Nanobody variants against a DNA ligase BRCT domain

The target was the BRCT domain of DNA ligase from Acidothermus cellulolyticus.

Target sequence: SAAKPLAGITVVVTGTLSRWSRDSAIEAIQDAGGRAAGSVSKKTDFVVVGENPGSKYDKARQLGIPILDEEGFATLLTKGPDAARSMAQR

Starting nanobody, numbered sequentially rather than by an antibody scheme: QLQLVESGGGLVQAGGSLRLSCTASGSASSMGWFRQGPGKEREFVAVIFLYNGKAYYVDSVKGRFTISRDNAKNTLYLQMNSLKSEDTAVYYCAAHVASYYGPDYWGKGTRVTVSS

Predicted structure:
């Protein structure tokens, strides 16, 4: 009966992560109860950015969506959204 | 407020095994382990989601470490096998309560030293 860690949270992953495949990052988001989206919108709660990100990174910056590196992603999964926001790039 | 108490750290030879425990004073939505080696930044090790039991690991420990949870005891475990000198670190338990805004939940850490 434990709550889902990322209930109601939408995350976009872009670029290449060093310690996660794109598929495993997406699976972790979904298994945490979140939504892994393919595009960035004002409804997006976080964008996880690896190496060589594309237009999704630019869109996140335009919309002011919190941007997480890999450590921030791990923090999101283990310590939740508020802790992750404190680590986010603006 | 959730309290986390780690135990099980110690000195172990390379190739050996050690089991860490983290007892929580209440319920969480996710729990995990981080570690900080000498002169290094704290890094993620593993996470488990409590509602479904799914676990994820940093690549360097896959196949050697197993995270698990005893829900009845609010206790998180990290079984560490085939230990290497690079696993030397202070290991920290972390947790999140999904339905609540509040402070980060960390244990005080338990030291693991792997000698060659």
């Amino acid at each position: 009966s434990a709550a889902k860690p990322l209930a109601g949270i939408t995350v976009v992953v872009t670029g290449t992560l060093s310690r996660w495949s794109r598929d495993s990052a997406i699976e972790a988001i979904q298994d945490a109860g979140g939504r892994a989206a393919g595009s960035v919108s004002k409804k997006t709660d976080f964008v996880v950015v690896g190496e060589n990100p594309g237009s999704k990174y630019d869109k996140a910056r335009q919309l002011g969506i919190p941007i997480l590196d890999e450590e921030g992603f791990a923090t999101l999964l283990t310590k939740g959204p508020d802790a992750a926001r404190s680590m986010a790039q603006r | 407020q959730l309290q986390l108490v780690e135990s099980g750290g110690g000195l172990v030879q390379a190739g050996g095994s050690l089991r860490l425990s983290c007892t929580a004073s209440g319920s969480a939505s996710s729990m995990g382990w981080f570690r900080q080696g000498p002169g290094k930044e704290r890094e993620f090790v593993a996470v488990i989601f409590l509602y479904n039991g799914k676990a994820y690991y940093v690549d360097s420990v896959k196949g050697r470490f197993t995270i698990s949870r005893d829900n009845a005891k609010n206790t998180l475990y990290l079984q560490m096998n085939s230990l290497k000198s690079e696993d030397t670190a202070v290991y920290y338990c972390a947790a999140h309560v999904a339905s609540y805004y509040g402070p980060d939940y960390w244990g005080k850490g338990t030291r693991v030293t792997v000698s060659s």

Every structure and effect described here was predicted, and none was measured.

Step 1. S30A in CDR1 and Y100W in CDR3 were together predicted to strengthen binding, and this variant became the incumbent, the design to beat. Binder A30 still lay against target P5 but lacked serine's hydrogen bonds to the backbone of target L77 and T78. Binder W100 grazed target D82, where the tyrosine had made no steady contact, while binder Y101 lost its contact with D82. These changes did not explain the gain, and neither replacement could be credited alone.

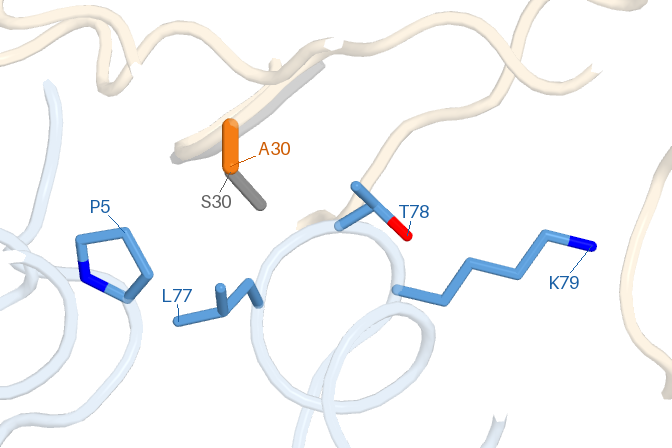
S30A near target P5, L77, T78 and K79, with the old side chain gray, the new one orange and target residues blue. Only one of the repeated predictions is pictured each time, with dashes for its possible hydrogen bonds; the text counts only contacts that most of the models share.

Step 2. K54R, in CDR2, was expected to hurt badly. The lysine had formed a salt bridge with target D31, whereas the arginine only brushed target D69 and E71, with the nanobody in a different pose. Both are positive, so lysine's shape may have mattered as well as its charge.

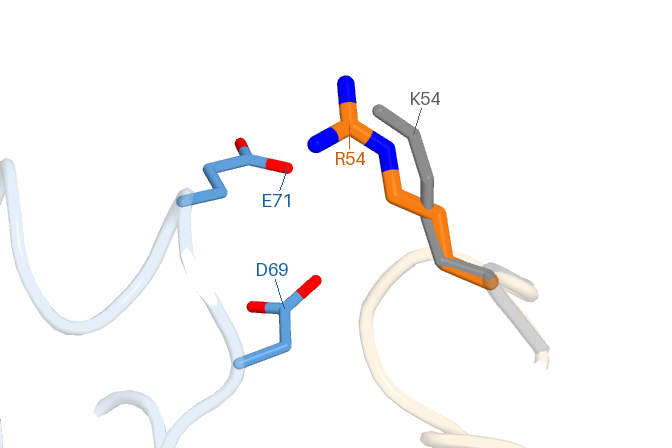
K54R near target D69 and E71, with the old binder laid onto the new pose.

Step 3. The CDR3 replacement A98Y was predicted to weaken binding greatly. Alanine had made only glancing contact with target A3, and the tyrosine variant could not be placed with confidence. A position that contributes little contact may still lack room for a ring.

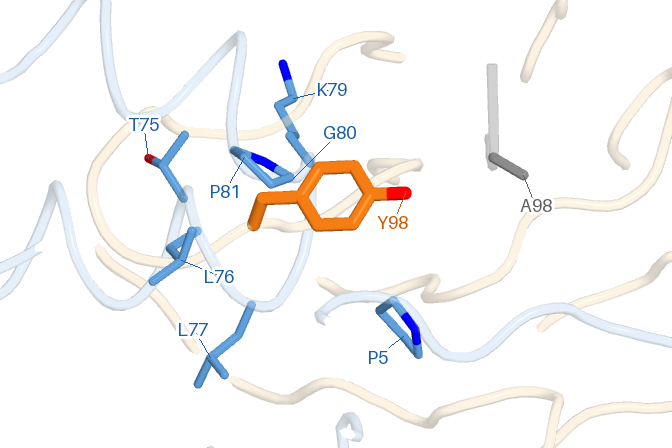
A98Y laid onto the incumbent's pose, near target P5, L77, K79 and P81.

Step 4. With S29A in CDR1, predicted binding was much weaker. Serine had rested against target P5, and no reliable pose emerged with alanine. Only a hydroxyl was removed, and it had made no hydrogen bond to the target, so its role may have been to shape the binder's loop.

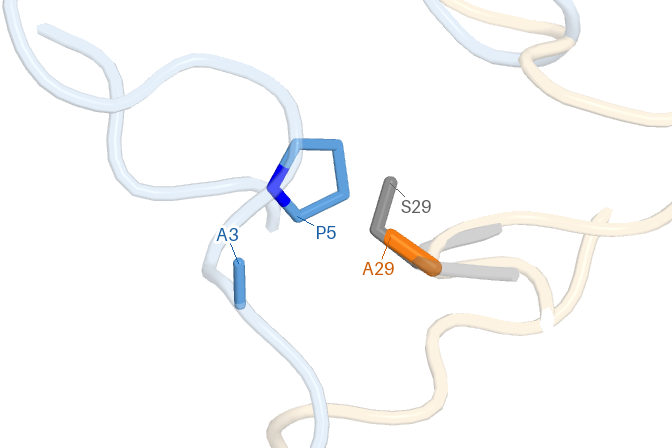
S29A laid onto the incumbent's pose, beside target A3 and P5.

Step 5. Pairing A30N with K54R was expected to do considerable harm. In the incumbent, these positions had touched target P5 and formed the salt bridge to target D31, respectively; the variant's placement was uncertain. K54R had already been unfavorable alone, so little could be concluded about the asparagine.

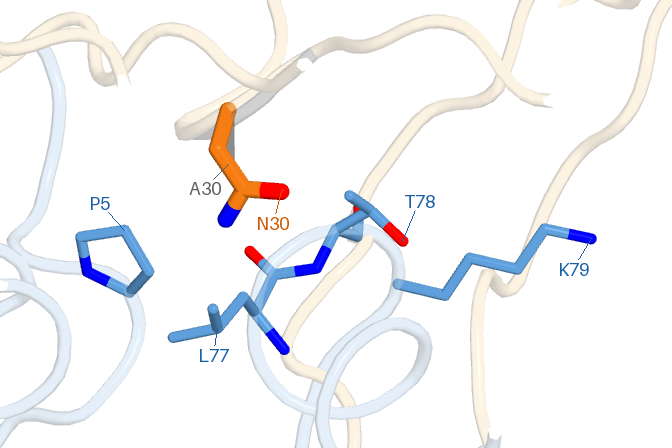
A30N on the incumbent's pose, with target P5, L77, T78 and K79.

Step 6. Y51V, in CDR2, sharply weakened predicted binding. The tyrosine had contacted target A2, K4, P5 and D31 and hydrogen-bonded to the D31 backbone. Valine gave no dependable pose, plausibly because a short, branched side chain could not span the target's N-terminal loop and the helix carrying D31.

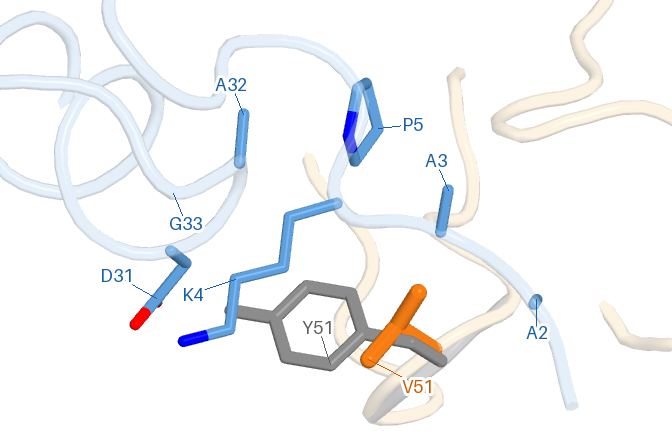
Y51V on the incumbent's pose, among target A2, K4, P5 and D31.

Step 7. A98Y together with its CDR3 neighbor S99G was expected to hurt severely. Binder A98 had only skimmed target A3, S99 had had no steady partner, and the new complex was too uncertain to interpret. Whatever flexibility glycine added did not rescue the tyrosine of step 3.

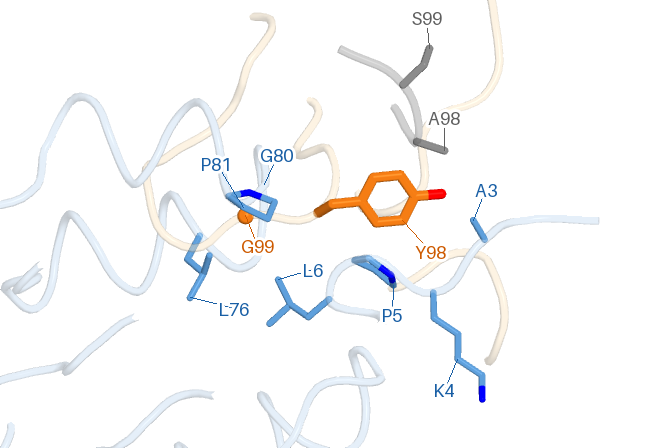
A98Y and S99G on the incumbent's pose, near target A3, P5, G80 and P81.

Step 8. N52K in CDR2 and H96Y in CDR3 were jointly predicted to weaken binding by a wide margin. Binder N52 had hydrogen-bonded to the backbone of target D31. Binder H96 had nestled against target P5, K79 and G80, with hydrogen bonds to the T78 and K79 backbone. No trustworthy pose remained. Either larger side chain could have disturbed this close fit, but their effects were not separated.

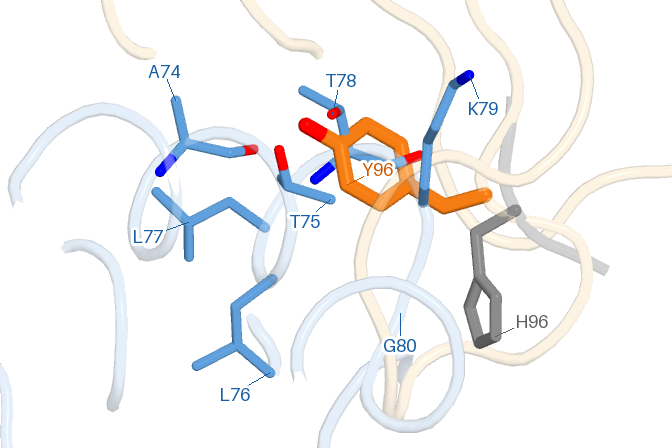
H96Y on the incumbent's pose, beside target A74 through G80.

Step 9. For V47F, at the start of CDR2, the prediction was far weaker binding. Valine had sat against target T78, a helix residue, and the phenylalanine variant had no convincing placement. The ring was probably too bulky for that space.

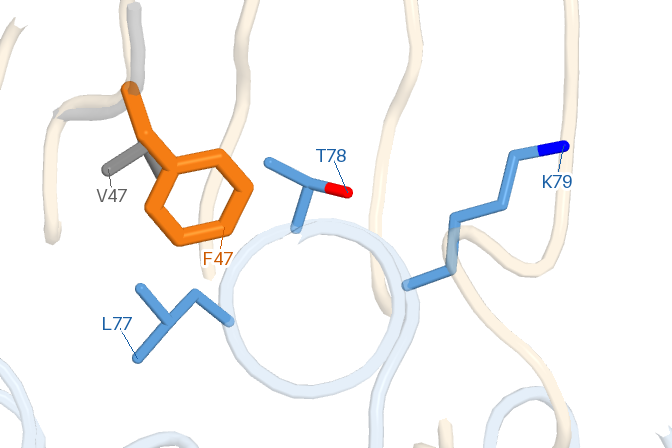
V47F on the incumbent's pose, facing target L77, T78 and K79.

Step 10. A30Q was expected to hurt greatly. Alanine's contact with target P5 gave way to an uncertain complex. As a lone replacement, it suggested that a long polar side chain fitted poorly where serine and alanine had both been accommodated.

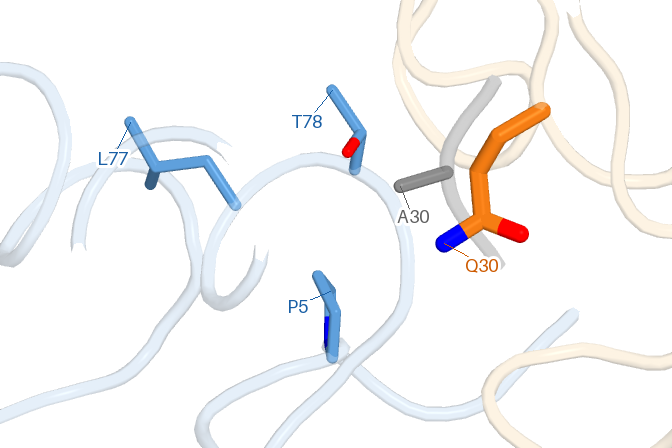
A30Q with target P5, L77 and T78.

Step 11. Combining S29V with N52K was predicted to weaken binding substantially. Binder S29 had touched target P5 and N52 had bonded to the target's D31 backbone, but the variant could not be positioned reliably. This agreed with steps 4 and 8, although it did not show which replacement was responsible.

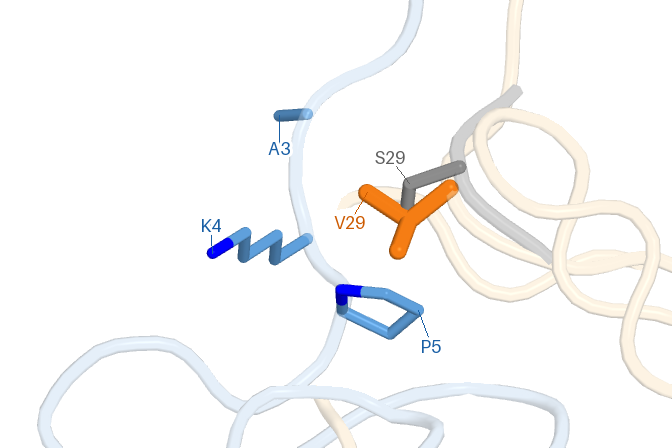
S29V on the incumbent's pose, next to target A3, K4 and P5.

Step 12. Y56M at the end of CDR2, with A95E at the base of CDR3, was expected to hurt heavily. Binder Y56 had lain against target W20, E27, A28 and D31, hydrogen-bonding to D31 and the E27 backbone, while binder A95 had scarcely reached target T78 and K79. The variant lacked a credible pose. Losing the ring and hydroxyl was a plausible cause, though the added negative charge could also have contributed.

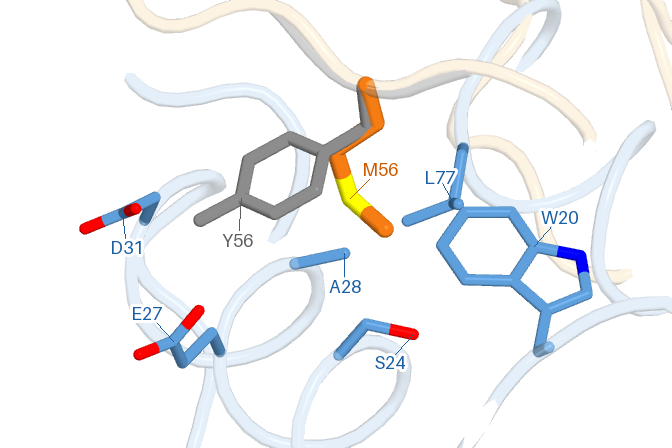
Y56M on the incumbent's pose, against target W20, E27, A28 and D31.

Step 13. A30H plus V47F left predicted binding much weaker. Small side chains touching target P5 and T78 both became rings, and no pose could be assigned confidently. Crowding was a reasonable inference, but V47F alone could have accounted for the result.

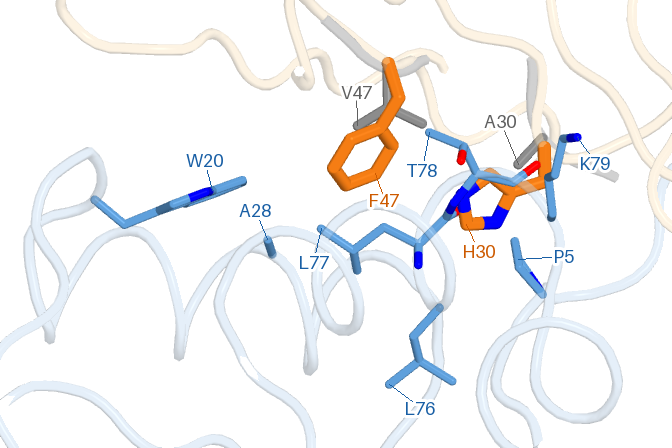
A30H and V47F on the incumbent's pose, near target P5, W20, L77 and T78.

Step 14. Y105H, at the end of CDR3, was predicted to strengthen binding greatly, and it joined S30A and Y100W in the new incumbent. Tyrosine and histidine each hydrogen-bonded through their backbone to target K79, so that contact did not explain the gain. The smaller, more polar ring may have suited the loop's conformation better.

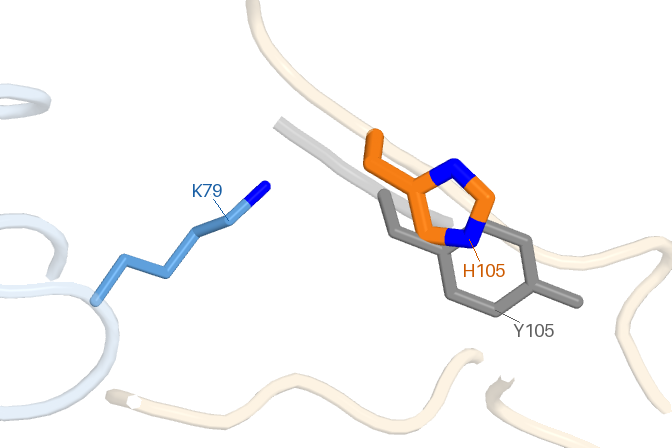
Y105H beside target K79.

Step 15. A95K and Y101R, at the base of CDR3 and within it, were expected to hurt markedly against the new incumbent. Like alanine, binder K95 only grazed target T78 and K79, and neither residue at binder position 101 had a steady partner. However, the backbone hydrogen bond from binder H105 to target K79 disappeared. Extra positive charge near that lysine, or a shifted loop, might have been the cause.

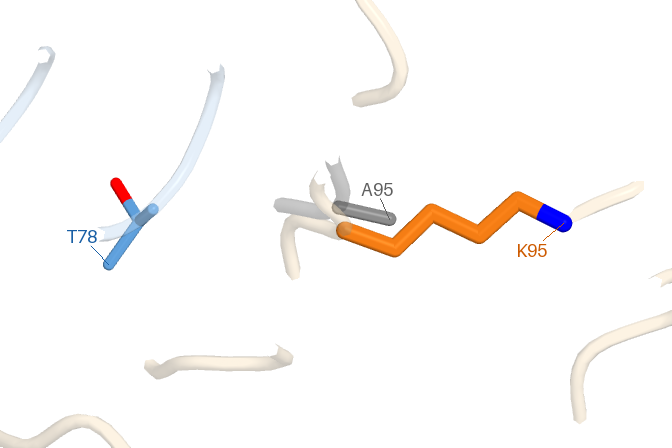
A95K beside target T78.

Step 16. V47H with H96Q was predicted to weaken binding severely. Binder V47 had contacted target T78, while H96 had met target P5, K79 and G80 and shared a backbone-to-backbone hydrogen bond with T78. The variant's pose was unreliable. A polar ring in place of valine, or a flexible amide in place of histidine, could each have spoiled the fit.

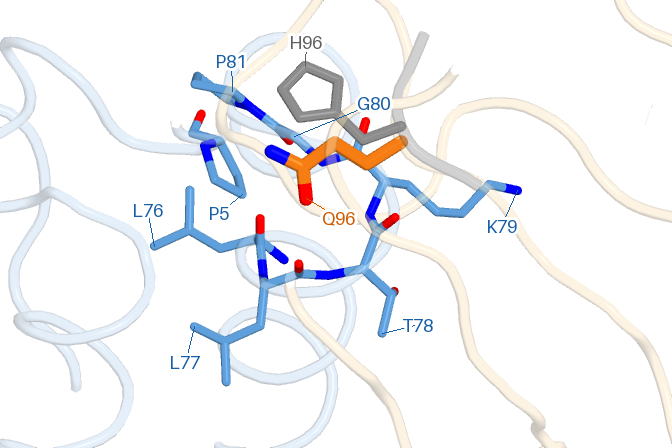
H96Q on the incumbent's pose, near target P5, T78, K79 and G80.

The best design overall came from step 14. It carried S30A, Y100W and Y105H, had a confidently modelled interface, and was predicted to bind far more strongly than the start.

Final nanobody: QLQLVESGGGLVQAGGSLRLSCTASGSASAMGWFRQGPGKEREFVAVIFLYNGKAYYVDSVKGRFTISRDNAKNTLYLQMNSLKSEDTAVYYCAAHVASWYGPDHWGKGTRVTVSS

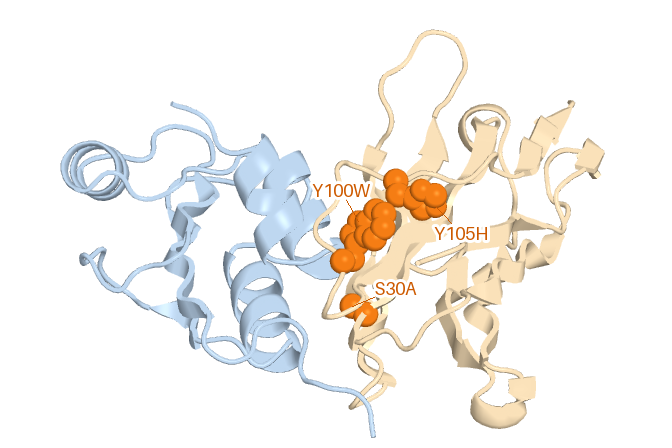
The whole final complex, with the target pale blue, the binder pale orange and the S30A, Y100W and Y105H side chains as orange spheres.

The predictions favored a binder that covered two helical stretches of the target and the loop around its P5. Around target D31, they favored aromatic residues at binder 49, 51 and 56, with hydrogen bonds from Y51, N52 and Y56 and a salt bridge from K54. Around target T78 and K79, the binder supplied F34, F44, a compact V47, A94, H96 and W106. Beside target P5, small residues were preferred: serine at binder 29 and alanine at 30. Several of these, including the three phenylalanines and W106, were never varied, so their importance was inferred from contacts alone.

Histidine at binder 105 was the only replacement with an isolated predicted benefit; A30 and W100 were favored as a pair. The predictions argued against enlarging the binder's side chains to Q30, F47 or Y98, trimming them to A29 or V51, and even the charge-preserving K54R. Variants with a charge at binder 52 or 95, or without Y56 or H96, also fared poorly, though each carried a second replacement that could have shared the blame.